Interviewer: What is the target, and where does the binder sit?

Designer: It is the C-terminal domain of glutathione S-transferase U8 from Arabidopsis thaliana. The site is mostly helical, mixing aromatic, aliphatic and charged side chains, and an 87-residue minibinder lays its second and third helices across it. Every structure and binding outcome here is computed, not measured.

Interviewer: The target sequence is: DPYERAMARFWAKYVDEKVMLAVKKACWGPESEREKEVKEAYEGLKCLEKELGDKLFFGGETIGFVDIAADFIGYWLGIFQEASGVTIMTAEEFPKLQRWSEDFVGNNFIKEVLPPKEKLVAV

The starting binder, our first reference, is: SEEALEELAERFEELKEKIEEAIEGGEEVPEELVEELEEIKDEAYEIYLDMEAAGMDVNDALRLLLEVKEIRQMQQFHEFMRFMRNQ

Backbone model:
Amino acid sequence: DPYERAMARFWAKYVDEKVMLAVKKACWGPESEREKEVKEAYEGLKCLEKELGDKLFFGGETIGFVDIAADFIGYWLGIFQEASGVTIMTAEEFPKLQRWSEDFVGNNFIKEVLPPKEKLVAV
Amino acid sequence: SEEALEELAERFEELKEKIEEAIEGGEEVPEELVEELEEIKDEAYEIYLDMEAAGMDVNDALRLLLEVKEIRQMQQFHEFMRFMRNQ
Repeated sequence: DPYERAMARFWAKYVDEKVMLAVKKACWGPESEREKEVKEAYEGLKCLEKELGDKLFFGGETIGFVDIAADFIGYWLGIFQEASGVTIMTAEEFPKLQRWSEDFVGNNFIKEVLPPKEKLVAV
Repeated sequence: SEEALEELAERFEELKEKIEEAIEGGEEVPEELVEELEEIKDEAYEIYLDMEAAGMDVNDALRLLLEVKEIRQMQQFHEFMRFMRNQ
């Protein structure tokens, strides 16, 4: 479906270029820019939460292309937040993305590829 | 399409070993390796879209794409932790 292909490309690009960039700038960019970048990341996550809506995954009933593209949000964002002390996504403000994240990392296909958290935290 | 995916997977495995070696050694991952990883990611996206449009089973393409993205995220987290330790 051409429409679905176009939307998949859009959301993949949206996560990679808008959301992830803002999160990186908030977490390890200048402190003077942090509030602005947190706000940018927050707004990007709100847009993604609206796209997710009431669906189990972005791909519907099963993991699809957009879910893989959103991997950063599903697994890594929490790790970055813990390491930096910067908070952007919370269950209270993003209940649908939080529920999605839990289902994403719990999915057997995804679980087999994700690195163990212990391997990521050396200090 | 399947041949292209296999070739891309081979490129990725060679690159993955180099990136993981740098991470384990506590070294900055060379920029040229990160650039090649981004190229592989972009190629994996296109292969997935082509296979999906052809009605083919996309599981192997999705797995490769996820593996590529996980290495990229590990590299980014590694650089972030190096930055934090040097503050």

Suppose I say the binder swap Phe77Ile impairs recognition of the target. True?

Designer: True, recognition is predicted to suffer. On helix 3, Phe77 lies against target Trp76, Ile79 and Phe80. Isoleucine keeps both aromatic neighbours but loses Ile79, so the broader ring probably covers this patch better.

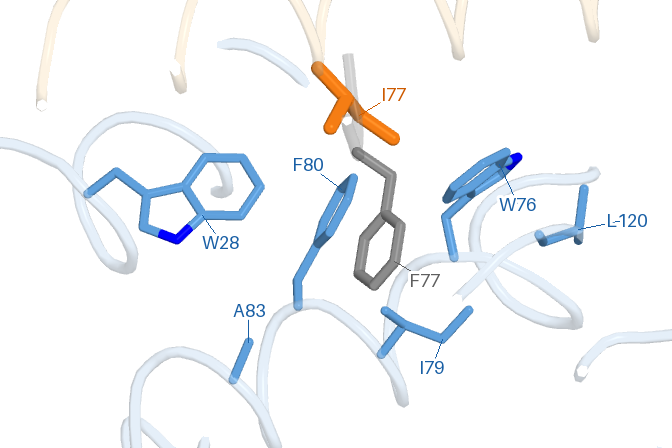
Phe77Ile, with the old side chain gray, the new one orange and target residues blue, including Trp76, Ile79 and Phe80. The close-ups each come from a single predicted structure, whose polar contacts are dashed; the text goes by what most predictions agree on, which may be fewer bonds.

Interviewer: Would Gln73Gly with Phe80Met be expected to raise or lower binding?

Designer: Raise it, most likely. Both sit on helix 3. Gln73 rests against target Phe72 and Trp76, while glycine only grazes Trp76 and Phe80. Binder Met80 keeps target Trp28, trading Cys27, Ala83 and Ser84 for the target's Phe80. Less bulk may let the helix settle, though neither swap can take sole credit. This mutant becomes the reference.

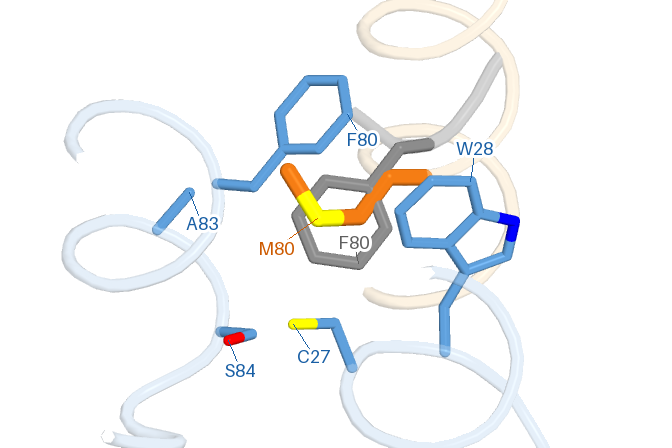
Phe80Met beside target Cys27, Trp28, Phe80, Ala83 and Ser84.

Interviewer: With Phe77Ala, would the binder hold on more firmly?

Designer: No, less firmly, by prediction. Alanine loses target Ile79 and scarcely reaches Trp76 and Phe80. As with isoleucine, the likely problem is too little hydrophobic surface.

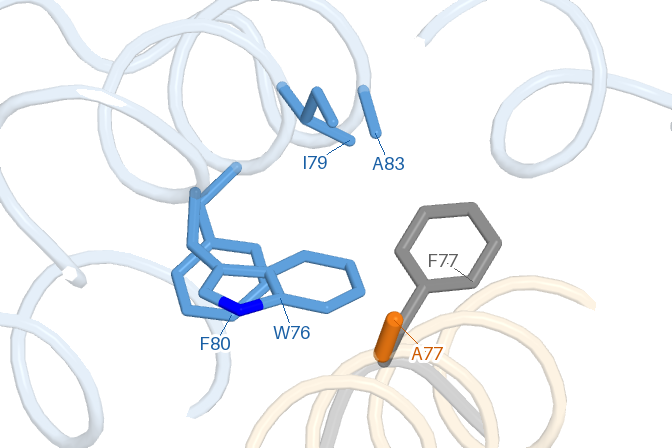
Phe77Ala beside target Trp76, Ile79 and Phe80.

Interviewer: Your verdict on Asn59Lys: a help, a hindrance or neither?

Designer: Neither, really, as modelled. Both side chains lean from helix 3 onto target Phe109, and the added charge finds no partner. The reference keeps asparagine.

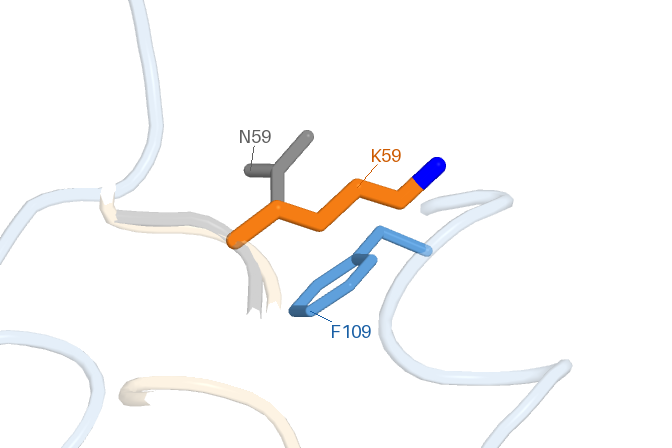
Asn59Lys beside target Phe109.

Interviewer: Evaluate Asp50Trp with Leu66Glu: better binder, worse or equivalent?

Designer: A worse binder, computationally. On helix 2, Asp50 forms a salt bridge with target Arg5, whereas tryptophan finds no lasting contact. On helix 3, Leu66 nestles among target Ile68, Phe109, Ile110 and Val113. Glutamate loses Phe109 and brings negative charge into that greasy patch, near target Asp71. Either swap could explain the loss.

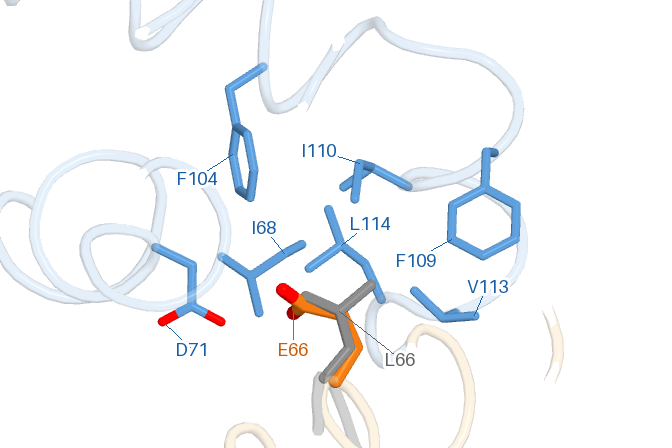
Leu66Glu among target Ile68, Asp71, Phe109, Ile110 and Val113.

Interviewer: Tyr45Trp would impair recognition. True?

Designer: Not true; predicted recognition stays steady. This helix 2 position exchanges target Ala12 and Phe65 for Ala8 and Ile68, apparently an even trade of nonpolar contacts. The reference is unchanged.

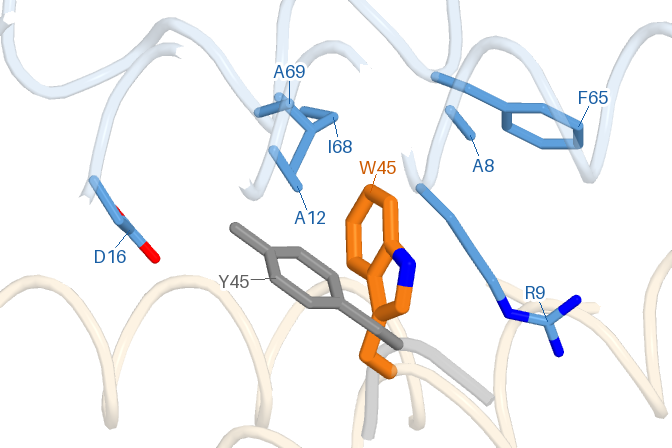
Tyr45Trp near target Ala8, Ala12, Phe65 and Ile68.

Interviewer: Relative to the reference, should Glu46Thr with Met84Gln raise or lower binding?

Designer: Neither; binding is expected to stay about the same. On helix 2, threonine gives up the salt bridge from Glu46 to target Arg9. Near the end of helix 3, Met84 touches target Ser84, while glutamine instead hydrogen-bonds to the backbone of Ala83. The gain may offset the loss, or both may matter little. Neither swap is kept.

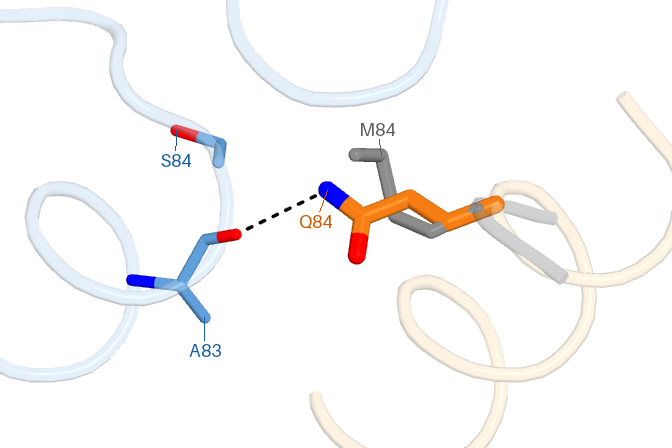
Met84Gln beside target Ala83 and Ser84.

Interviewer: Would Tyr45His give the binder a firmer hold?

Designer: Yes, a firmer one, the prediction says. The smaller ring keeps target Phe65 and meets Arg9 instead of Ala12. Elsewhere, binder Leu65 gains target Phe65 as binder Leu49 loses it. These mixed shifts offer no clear cause, but His45 is carried forward.

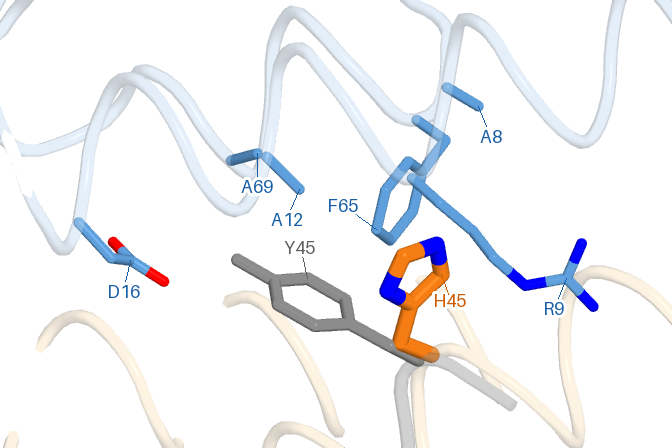
Tyr45His near target Arg9, Ala12 and Phe65.

Interviewer: Is Leu62Gln a help, a hindrance or neither?

Designer: A help, as modelled. Both side chains reach from helix 3 to target Phe109, so the difference seems to lie nearby. Binder Tyr48 gains a hydrogen bond to the backbone of target Phe65, binder Leu49 regains that residue, and binder Leu65 moves from it to target Ile68. Glutamine may let these neighbours seat better. It joins the reference.

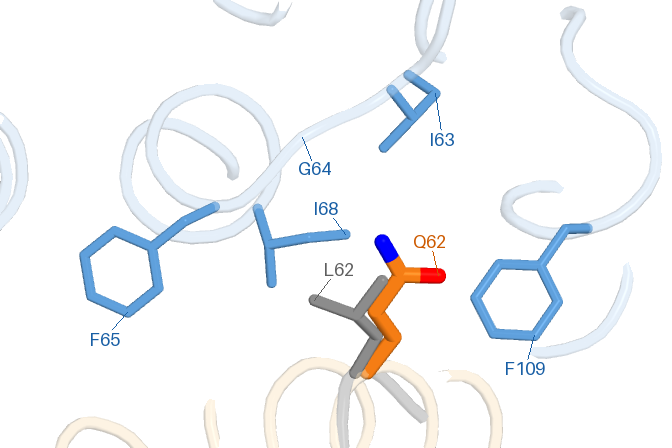
Leu62Gln near target Phe65, Ile68 and Phe109.

Interviewer: Evaluate Gln62Leu with Gly73Gln: better, worse or equivalent?

Designer: A far worse binder, by prediction. Leu62 still meets target Phe109, but binder Tyr48 loses its hydrogen bond and binder Leu49 leaves target Phe65, undoing the previous gain. Gln73 again presses on target Phe72 and Trp76. Leucine alone is already the poorer choice at 62, and the size of the drop suggests that bulk at 73 adds a cost.

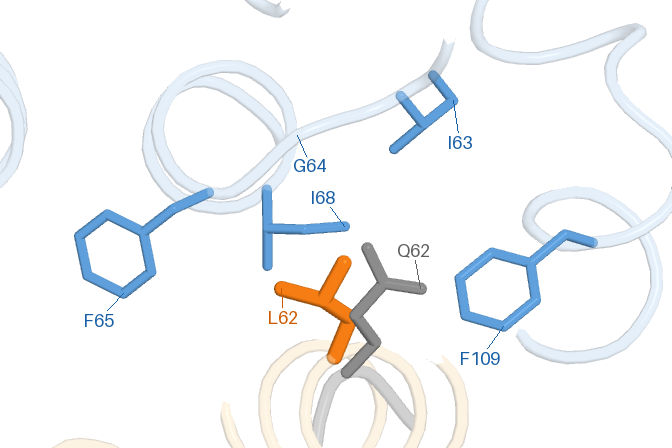
Gln62Leu near target Phe65, Ile68 and Phe109.

Interviewer: Tyr48Leu with Glu79Ser would impair recognition. True?

Designer: True, the computed recognition is poorer. On helix 2, Leu48 still touches target Phe65 but has no hydroxyl to bond with its backbone. On helix 3, Glu79 pairs with target Lys24 and rests on Trp28, whereas serine loses the salt bridge and hardly reaches the ring. Each swap removes a polar link, so either could be responsible.

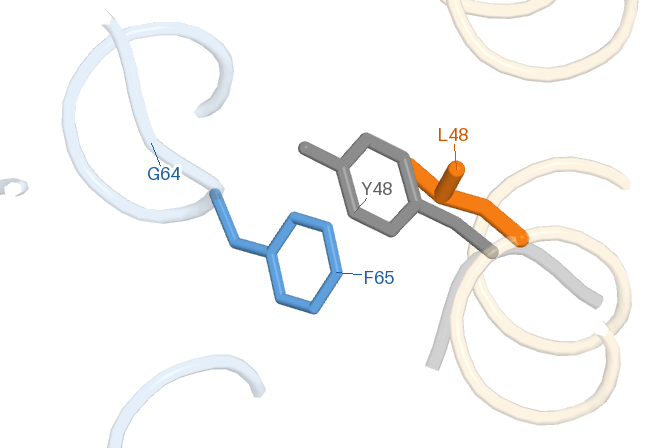
Tyr48Leu beside target Gly64 and Phe65.

Interviewer: Would you expect Arg63Lys with Gln76Glu to raise or lower binding?

Designer: Lower it, according to the prediction. Both are on helix 3. Lys63 keeps target Phe109 but loses arginine's contact with Val113 and its salt bridge to Glu112. Glu76 keeps target Met20 and Phe80, leaves Trp28 and pairs with Lys24. However, binder Glu79 loses its own bridge to that lysine, so the new pair may merely replace an old one. The two swaps' effects cannot be separated.

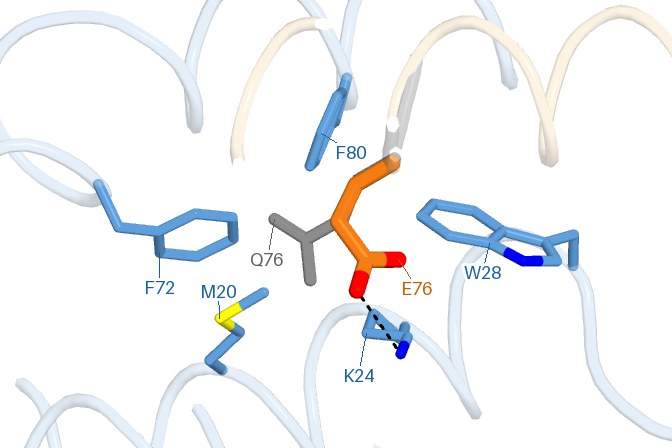
Gln76Glu among target Met20, Lys24, Trp28 and Phe80.

Interviewer: With His45Tyr and Asn59Lys, would the binder hold on more firmly?

Designer: Yes, more firmly, as computed. In the current reference, His45 touches only target Phe65. Tyrosine adds Ala12 and Ala69 and hydrogen-bonds to Asp16. Lys59 lies along target Phe109, which asparagine now only brushes. Earlier, histidine beats tyrosine and lysine makes no difference, so the benefit probably depends on the pairing or on the surroundings, which now include Gln62. Both swaps enter the reference.

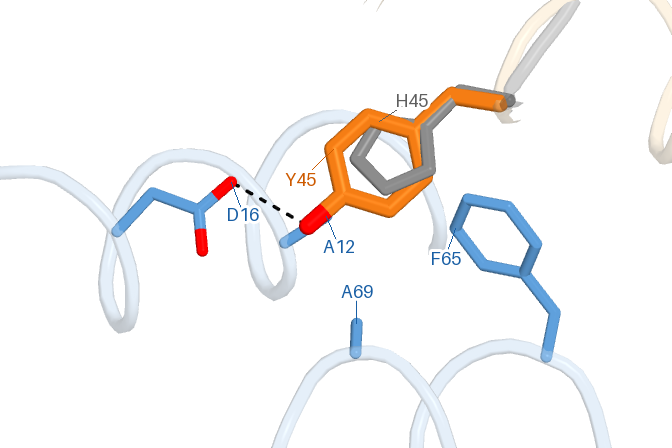
His45Tyr among target Ala12, Asp16, Phe65 and Ala69.

Interviewer: What is your verdict on Met74Asp with Gln76Leu: help, hindrance or neither?

Designer: Neither, in the model. On helix 3, Met74 touches target Trp76, Pro115, Lys119 and Leu120. Aspartate keeps only Trp76 of these but forms a salt bridge with Lys117, which may compensate. Binder Leu76 meets the same target residues as glutamine: Met20, Trp28 and Phe80. The reference stands.

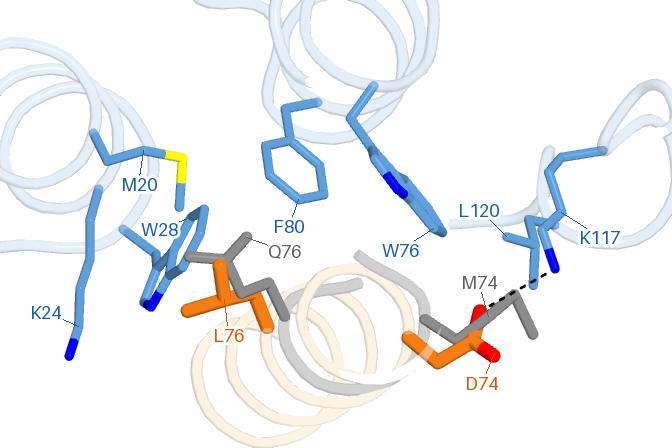
Gln76Leu and Met74Asp with target Met20, Trp28, Trp76, Phe80 and Lys117.

Interviewer: Evaluate Gly73Ile: better binder, worse or equivalent?

Designer: A worse binder is predicted. Glycine only skims target Trp76 and Phe80, while isoleucine pushes against both, plus Met20 and Phe72. More contact need not mean a better fit. As with glutamine here, a large side chain may prop the helix away from the aromatic surface.

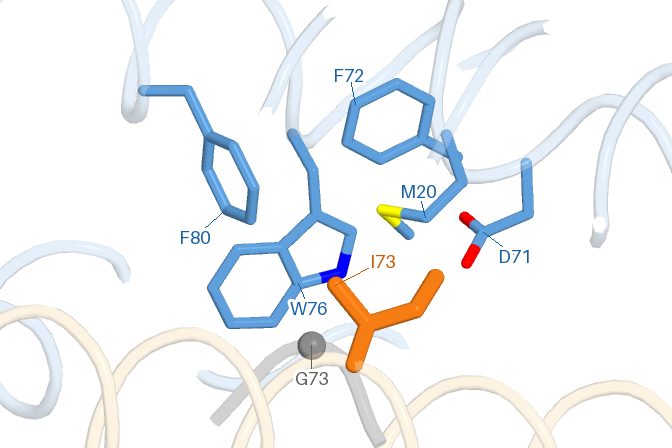
Gly73Ile among target Met20, Phe72, Trp76 and Phe80.

Interviewer: Leu65Tyr with Gln76Val would impair recognition. True?

Designer: True, modelled recognition declines. On helix 3, Tyr65 keeps leucine's contact with target Ile68 and spreads onto Phe65 and Ala69. Val76 exchanges target Met20 for Lys24. Meanwhile, binder Tyr45 and Tyr48 both lose their hydrogen bonds to the target. The added ring may crowd them, and valine generally suits helices poorly, but this mutant isolates neither effect.

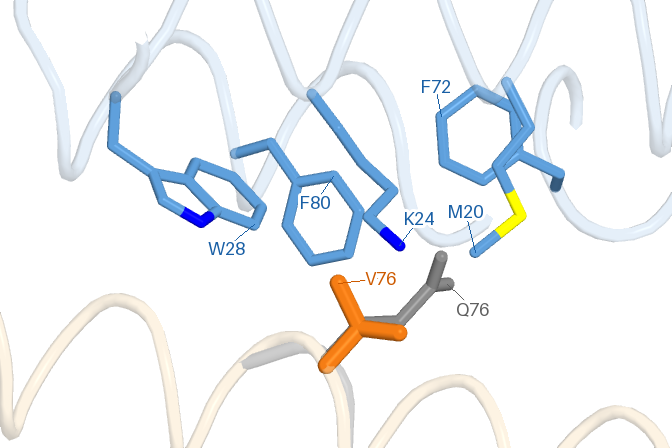
Gln76Val among target Met20, Lys24, Trp28 and Phe80.

Interviewer: Should Leu49Lys raise or lower binding?

Designer: It is expected to lower it. On helix 2, Leu49 lies against target Arg9 and Phe65 and makes a backbone hydrogen bond to Arg5. Lysine touches Arg5 and Phe65 but loses that bond and the Arg9 contact. A positive charge is probably unwelcome beside those arginines.

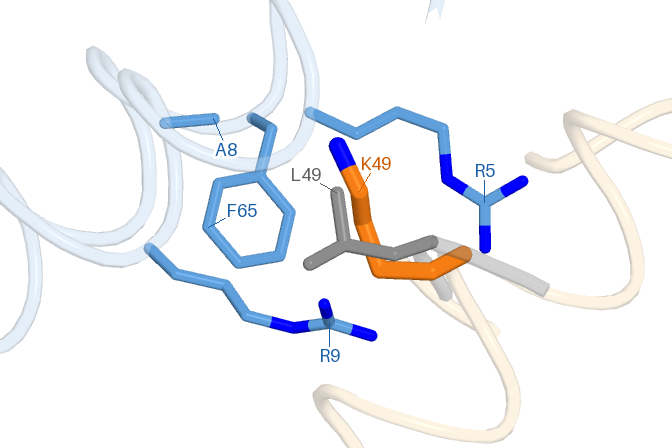
Leu49Lys near target Arg5, Arg9 and Phe65.

Interviewer: Which design comes out best overall?

Designer: The one carrying Asn59Lys, Leu62Gln, Gln73Gly and Phe80Met, with tyrosine back at 45. It is predicted to bind far better than the start, and its interface is modelled with confidence.

Its sequence is: SEEALEELAERFEELKEKIEEAIEGGEEVPEELVEELEEIKDEAYEIYLDMEAAGMDVKDAQRLLLEVKEIRGMQQFHEMMRFMRNQ

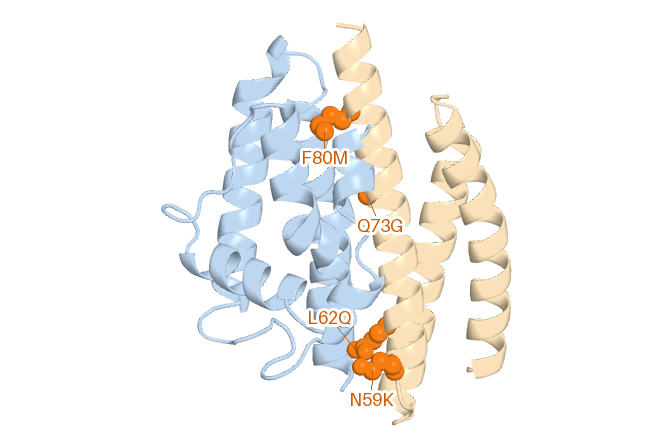
The whole final complex, with the target pale blue, the binder pale orange and the side chains that differ from the start as orange spheres.

Interviewer: So what does this target want from a binder?

Designer: The predictions favor hydrophobic anchors along helix 3: phenylalanine at 77 against target Ile79 and Phe80, and probably leucine at 66 among target Ile68, Ile110 and Val113. They prefer glycine at 73, facing the target's aromatic rings, and glutamine at 62. Methionine fits at 80, though it is never tested alone.

On helix 2, they favor leucine at 49 and tyrosine at 48 around target Phe65, with a ring at 45 whose best identity depends on context. The best design also pairs binder Asp50, Arg63 and Glu79 with target Arg5, Glu112 and Lys24, respectively, although the evidence for those and for Tyr48 comes from double swaps.

The predictions argue against shrinking 77, adding bulk at 73 or placing a positive charge at 49, and, less certainly, against an acid at 66 or a large ring at 65.